Side-chain swaps in a minibinder against a bacterial Rieske domain

The target was a bacterial Rieske 2Fe-2S domain-containing protein, represented by this sequence: MADDGFVTVARLDDIPAGSVTSVQAGEEEIALAHCDGGFYAVQGHCLHLQGPLGEGHLEGCVLTCPWHGWQYDVRTGKNEFDLAIQLRTYDVQVENGEVRVRVSAGSG

Its binding site combined a short stretch of strand, Gly69 to Gln71, with loops carrying His48, Leu49, Glu55, Pro66 to His68, Asn79 to Asp82, and Ile85. The surface thus mixed aromatic rings with acidic groups.

The starting binder had 80 residues and met the site with three helices: GPLTMADFGRRLMELKRRDPRRAGEVFFRVTREIEPPLERVLREVKRRPGLSRREILALFQRGNREFYRRNARRIRRLLQ

This is the structural model for those sequences.
Amino acid sequence: MADDGFVTVARLDDIPAGSVTSVQAGEEEIALAHCDGGFYAVQGHCLHLQGPLGEGHLEGCVLTCPWHGWQYDVRTGKNEFDLAIQLRTYDVQVENGEVRVRVSAGSG
Amino acid sequence: GPLTMADFGRRLMELKRRDPRRAGEVFFRVTREIEPPLERVLREVKRRPGLSRREILALFQRGNREFYRRNARRIRRLLQ
Repeated sequence: MADDGFVTVARLDDIPAGSVTSVQAGEEEIALAHCDGGFYAVQGHCLHLQGPLGEGHLEGCVLTCPWHGWQYDVRTGKNEFDLAIQLRTYDVQVENGEVRVRVSAGSG
Repeated sequence: GPLTMADFGRRLMELKRRDPRRAGEVFFRVTREIEPPLERVLREVKRRPGLSRREILALFQRGNREFYRRNARRIRRLLQ
């Protein structure tokens, strides 16, 4: 588990479909979204003035930052209106009722 | 009724479906116009280190509501 780089960040039941929340994986704050029948993880802070993305609004898979309203597709991390702007994304696993996020490629 | 950040976002996505170039232009313009008032909120937050995350969010939400309320007619015209 630690060697594969995945850490548990939430219980599946705590993140209903259509919602987004902030979760912590090590020292990284992550916005975890449940949409399109899956889970997607992006960096927790907006690229515009560092707004907390996990406290934003999710409509479909489009996440709106609560500070300045920048919108991102959480599946790709890309800004909806400027594709040169892209959030870091993270691999997500759902296992045994837990949502796990990969913050590293494993030990090393 | 009053325009909100969420309403703006939904309308902007609808515009993107019809006219993606103009949607980008509206996004850029509104983003630039809201930036100064929200930077003032950010500076206030930095001056008050005891604020909770909930209080910080409330300050930004208040700034957003005021911006969209004051500019609703103009922003609606940009969105058609």

Every structure and binding effect described here was computed, and none was measured. Each variant was compared with the baseline, the leading design at that point.

The first swap, Ile34Val, shortened a residue in the binder's second helix that had no consistent contact with the target. Affinity was expected to stay essentially unchanged, and the baseline was kept. The valine only grazed the target's His68. Elsewhere, binder Arg10 gained a salt bridge to target Glu59 while binder Thr31 lost its hydrogen bond to target Trp70, changes that may have offset each other.

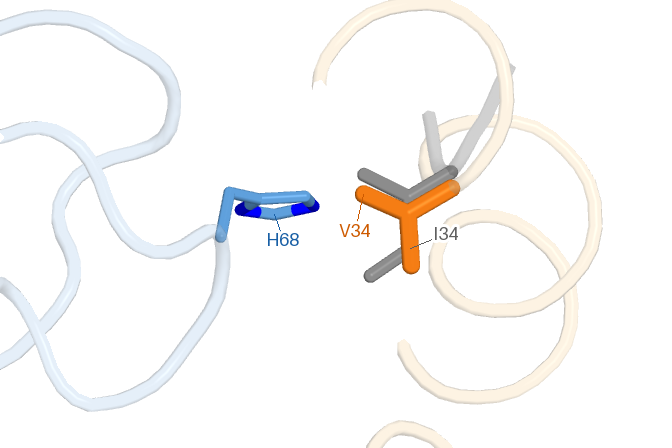
Ile34Val is shown beside target His68, with the old side chain in gray, the new one in orange and target residues in blue. These views use one predicted model apiece and draw its polar contacts as dashes; some don't hold up in repeat predictions, and the text doesn't count them.

Glu35Thr replaced the neighboring glutamate, which lay against the target's His48 and formed a hydrogen bond with it. This swap was expected to enhance affinity, and it entered the baseline. Threonine kept the hydrogen bond, though not the packing. A short, neutral side chain may have made that bond with less loss of flexibility, and without bringing negative charge to an acidic target.

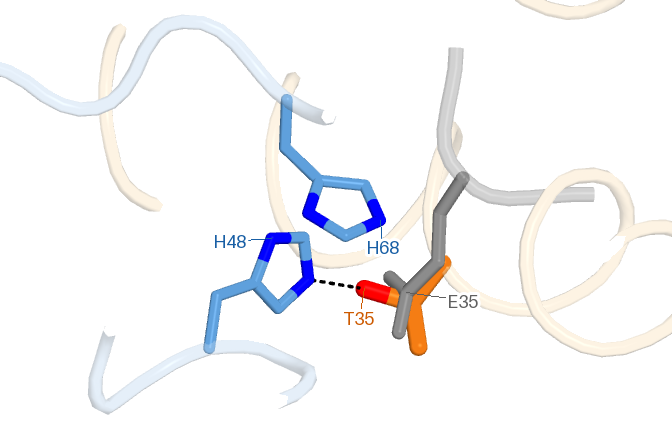
Glu35Thr is shown with target His48 and His68.

In the binder's first helix, Lys16Thr altered a lysine that formed a salt bridge with the target's Glu80, hydrogen-bonded to that residue's backbone and rested against Phe81. The variant was expected to reduce affinity sharply. It could not be placed reliably on the target, so its contacts were unknown, but threonine has neither the reach nor the charge to take over the lysine's roles.

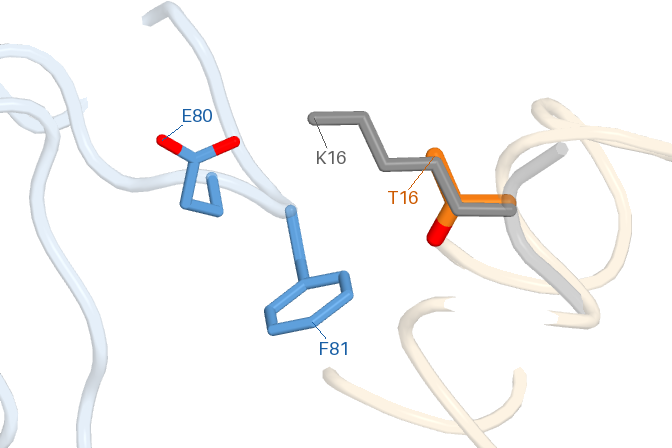
Lys16Thr is overlaid on the baseline's pose, next to target Glu80 and Phe81.

Phe60Thr removed a ring in the binder's third helix that touched the target's Trp67 and His68. A reduction in affinity was expected. Threonine still met Trp67 but no longer reached His68, suggesting that the position needed to span both target rings.

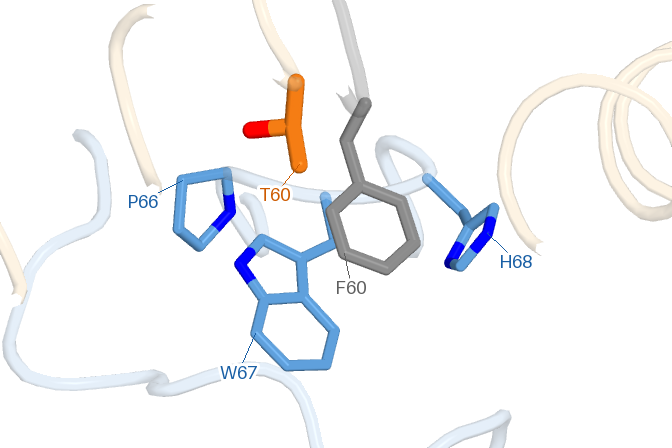
Phe60Thr is shown with target Pro66, Trp67 and His68.

One turn away, the binder's Ile56 also leaned on target Trp67, and Ile56Leu exchanged it for its isomer. This too was expected to reduce affinity. Leucine made no lasting contact with the target. Because the two residues match in size and differ in where they branch, shape probably mattered more than hydrophobicity alone.

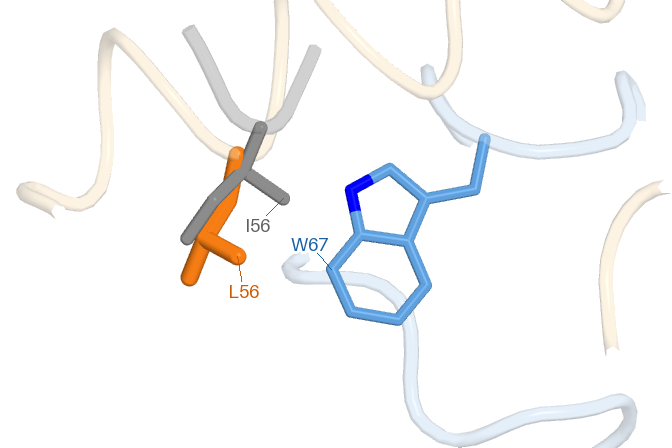
Ile56Leu is shown beside target Trp67.

Leu57Val shortened the adjacent binder residue, which sat against the target's Pro66. The shorter side chain was expected to reduce affinity. Valine still touched Pro66, so the contacts offered no clear explanation, although its lower preference for helices may have contributed.

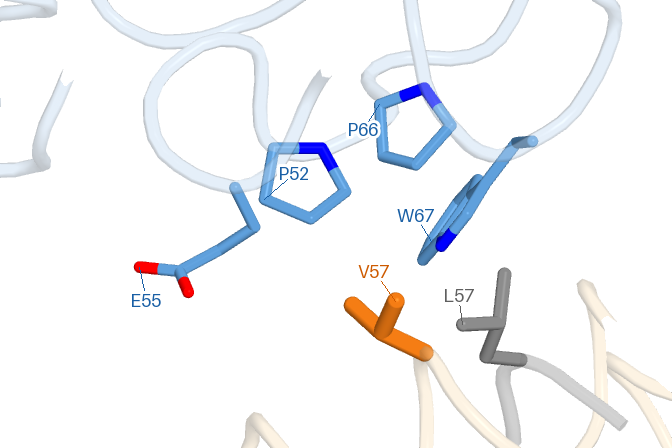
Leu57Val is shown among target Pro52, Glu55, Pro66 and Trp67.

Near the start of the binder's first helix, Met5Ile replaced a methionine lying over the target's His68 and Gly69. Affinity was expected to fall, and the modelled binding arrangement became uncertain. A slender, flexible methionine may have followed this turn of the target backbone more easily than a branched isoleucine could.

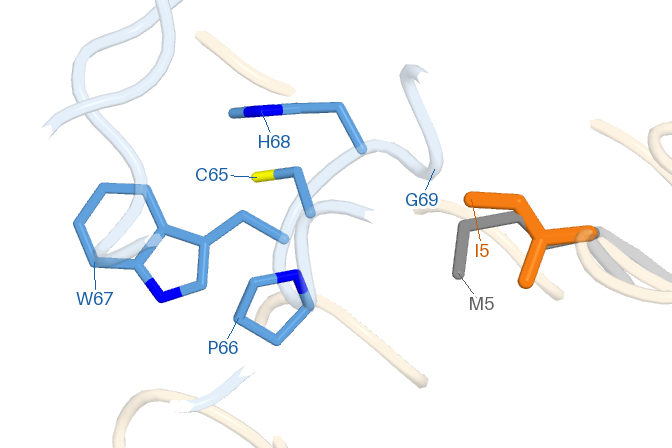
Met5Ile is overlaid on the baseline's pose, alongside target Cys65, Pro66, Trp67, His68 and Gly69.

Phe60Tyr added a hydroxyl to the binder ring that contacted target Trp67 and His68. The addition was expected to reduce affinity. Like threonine, tyrosine kept Trp67 and lost His68. Binder Leu57 now touched target Glu55 and binder Asn64 gained a hydrogen bond to the backbone of target Pro66, while binder Glu39 left target Leu49. The loss of His68, common to both swaps at position 60, was the likeliest cause.

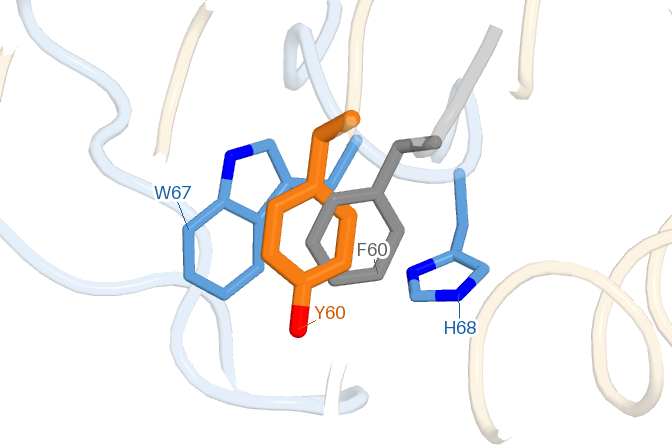
Phe60Tyr is shown with target Trp67 and His68.

Thr31Ser took a methyl group from a second-helix residue that touched the target's His48 and Trp70 and hydrogen-bonded to the latter. No appreciable change in affinity was expected, and threonine stayed in the baseline. Serine preserved both interactions with Trp70 and gave up His48, which implied that the methyl group added little.

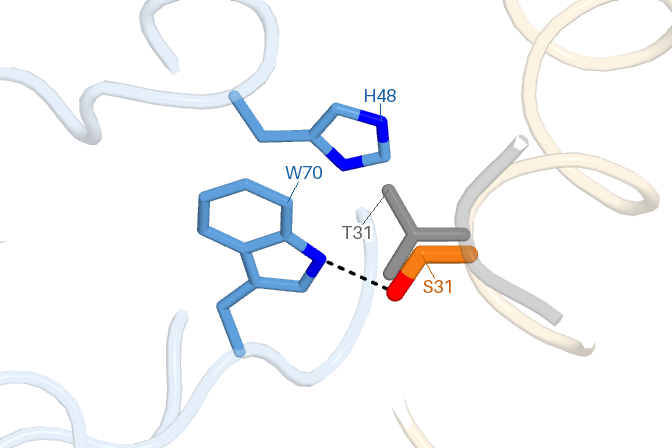
Thr31Ser is shown with target His48 and Trp70.

Met13Glu introduced a charge in the binder's first helix, where methionine had nestled against target Glu80 and Phe81. The swap was expected to reduce affinity. The new carboxylate sat close to that of Glu80 and the packing disappeared, so repulsion probably compounded the loss of a nonpolar contact.

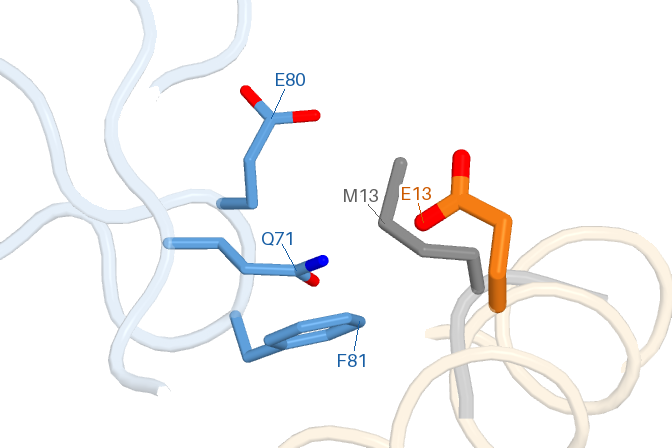
Met13Glu is shown with target Gln71, Glu80 and Phe81.

Phe27Ser replaced a ring in the binder's second helix that lay against the target's Trp70 and Phe81. Here a loss of affinity was expected. No dependable model of the complex emerged, but a small, polar serine would presumably have left these aromatic surfaces uncovered.

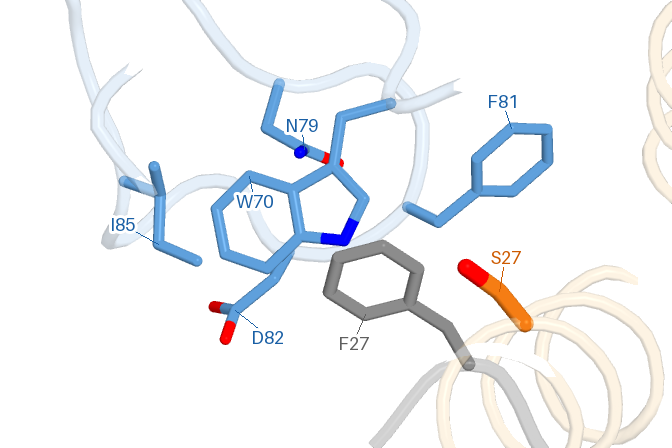
Phe27Ser is shown with target Trp70, Asn79, Phe81, Asp82 and Ile85.

Met5His put a polar ring in place of the binder methionine over target His68 and Gly69. It was expected to reduce affinity greatly, and the binder's placement was again in doubt. Taken with the isoleucine variant, this suggested a need for a flexible, nonpolar chain, with histidine departing from methionine in both shape and polarity.

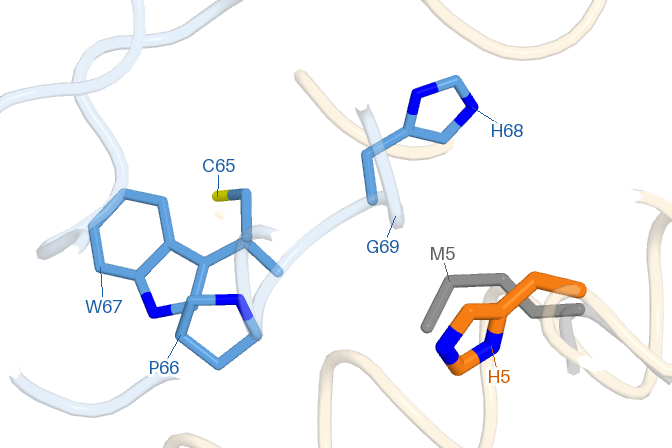
Met5His is shown with target Cys65, Pro66, Trp67, His68 and Gly69.

Lys16Ala cut the binder lysine that engaged target Glu80 and Phe81 back to a methyl group. A large drop in affinity was expected, and the binding geometry was left unresolved. Since alanine suits helices well, the similar outcomes for alanine and threonine pointed to the missing lysine interactions more than to a disturbed helix.

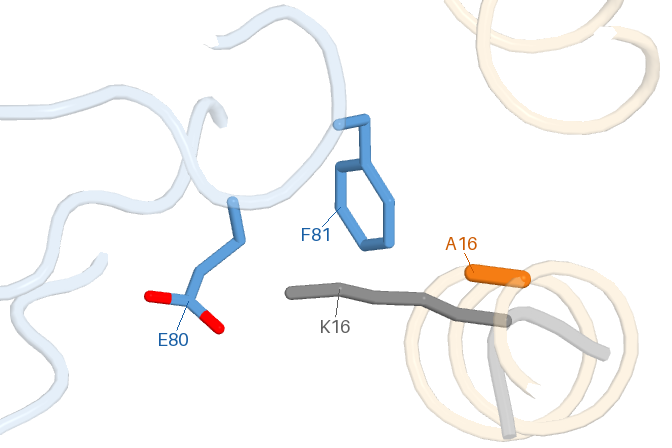
Lys16Ala is shown beside target Glu80 and Phe81.

Gly9Trp placed the largest side chain in the binder's first helix, where glycine had only brushed the target's Gln71. The swap was expected to enhance affinity greatly, and it joined Glu35Thr in the baseline. Tryptophan lay against target His68, Gly69, Trp70 and Phe81 and hydrogen-bonded to the His68 backbone. It appeared to fill a vacant space while satisfying its own ring NH.

The surrounding interface adjusted as well. Binder Ile34 and Leu38 gained contacts with target His68 and Leu49, respectively, and binder Tyr68 formed a hydrogen bond with target His68. In exchange, binder Met5, Thr31 and Glu39 lost their respective contacts with target Gly69, His48 and Leu49.

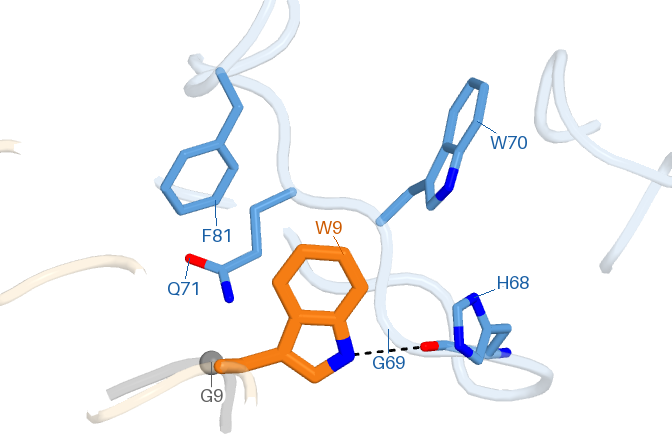
Gly9Trp is shown among target His68, Gly69, Trp70, Gln71 and Phe81.

Phe27Tyr added a hydroxyl to a binder ring that, in this baseline, touched target Trp70, Asn79, Phe81, Asp82 and Ile85. Affinity was expected to be much reduced. Tyrosine gained a hydrogen bond to Asn79 but lost Ile85, and binder Trp9 no longer rested on target His68. The pocket seemed closely fitted to phenylalanine, with serine too small to fill it and tyrosine long enough to disturb nearby packing.

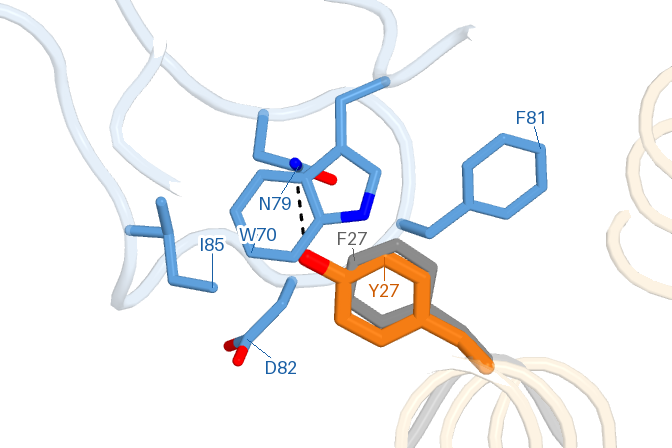
Phe27Tyr is shown with target Trp70, Asn79, Phe81, Asp82 and Ile85.

Next along the binder's second helix, Phe28Arg replaced a ring that had no persistent contact with the target. This was expected to enhance affinity, and the swap was retained. Arginine formed a salt bridge with target Asp82, probably turning an idle hydrophobic position into a useful partner for the acidic edge of the site.

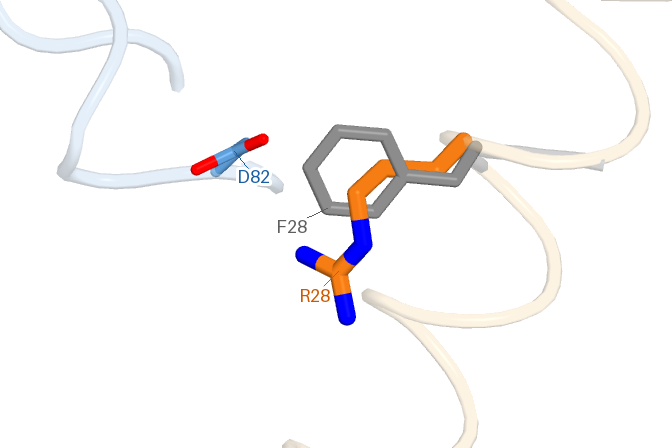
Phe28Arg is shown beside target Asp82.

The best design overall was therefore Gly9Trp/Phe28Arg/Glu35Thr. Its interface was modelled with confidence, and together the swaps were expected to enhance affinity greatly over the starting binder. Its sequence was: GPLTMADFWRRLMELKRRDPRRAGEVFRRVTREITPPLERVLREVKRRPGLSRREILALFQRGNREFYRRNARRIRRLLQ

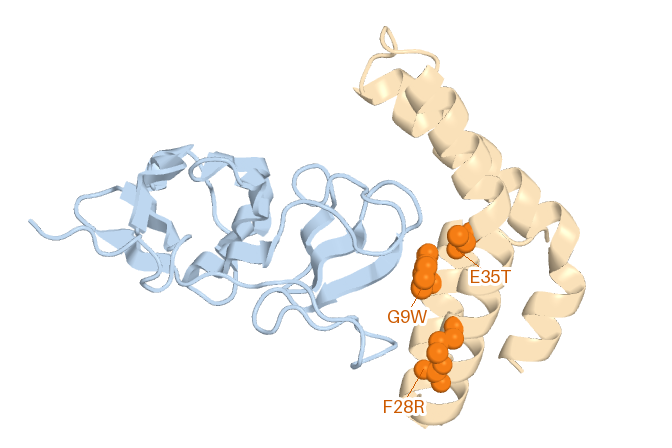
The final complex is shown with the target in pale blue, the binder in pale orange and the side chains that differ from the start as orange spheres.

Overall, the predictions favored close nonpolar cover of the target's aromatic residues. Tryptophan at binder position 9 and phenylalanine at 27 flanked target Trp70 and Phe81, methionine at 5 lay over target His68, and isoleucine at 56 and phenylalanine at 60 covered target Trp67. Methionine at 13 and leucine at 57 were also preferred to the single alternative tried at each.

Around this core, the predictions favored long, positive side chains facing the target's acids, namely lysine at binder position 16 for Glu80 and arginine at 28 for Asp82. Small hydroxyl residues suited positions 35 and 31, with threonine preferred opposite target His48 and either threonine or serine accepted beside target Trp70. The changes they disfavored were shortening binder Lys16, placing a negative charge beside target Glu80, shrinking or hydroxylating the phenylalanines at 27 and 60, and altering the shape of the fitted side chains at 5 and 56.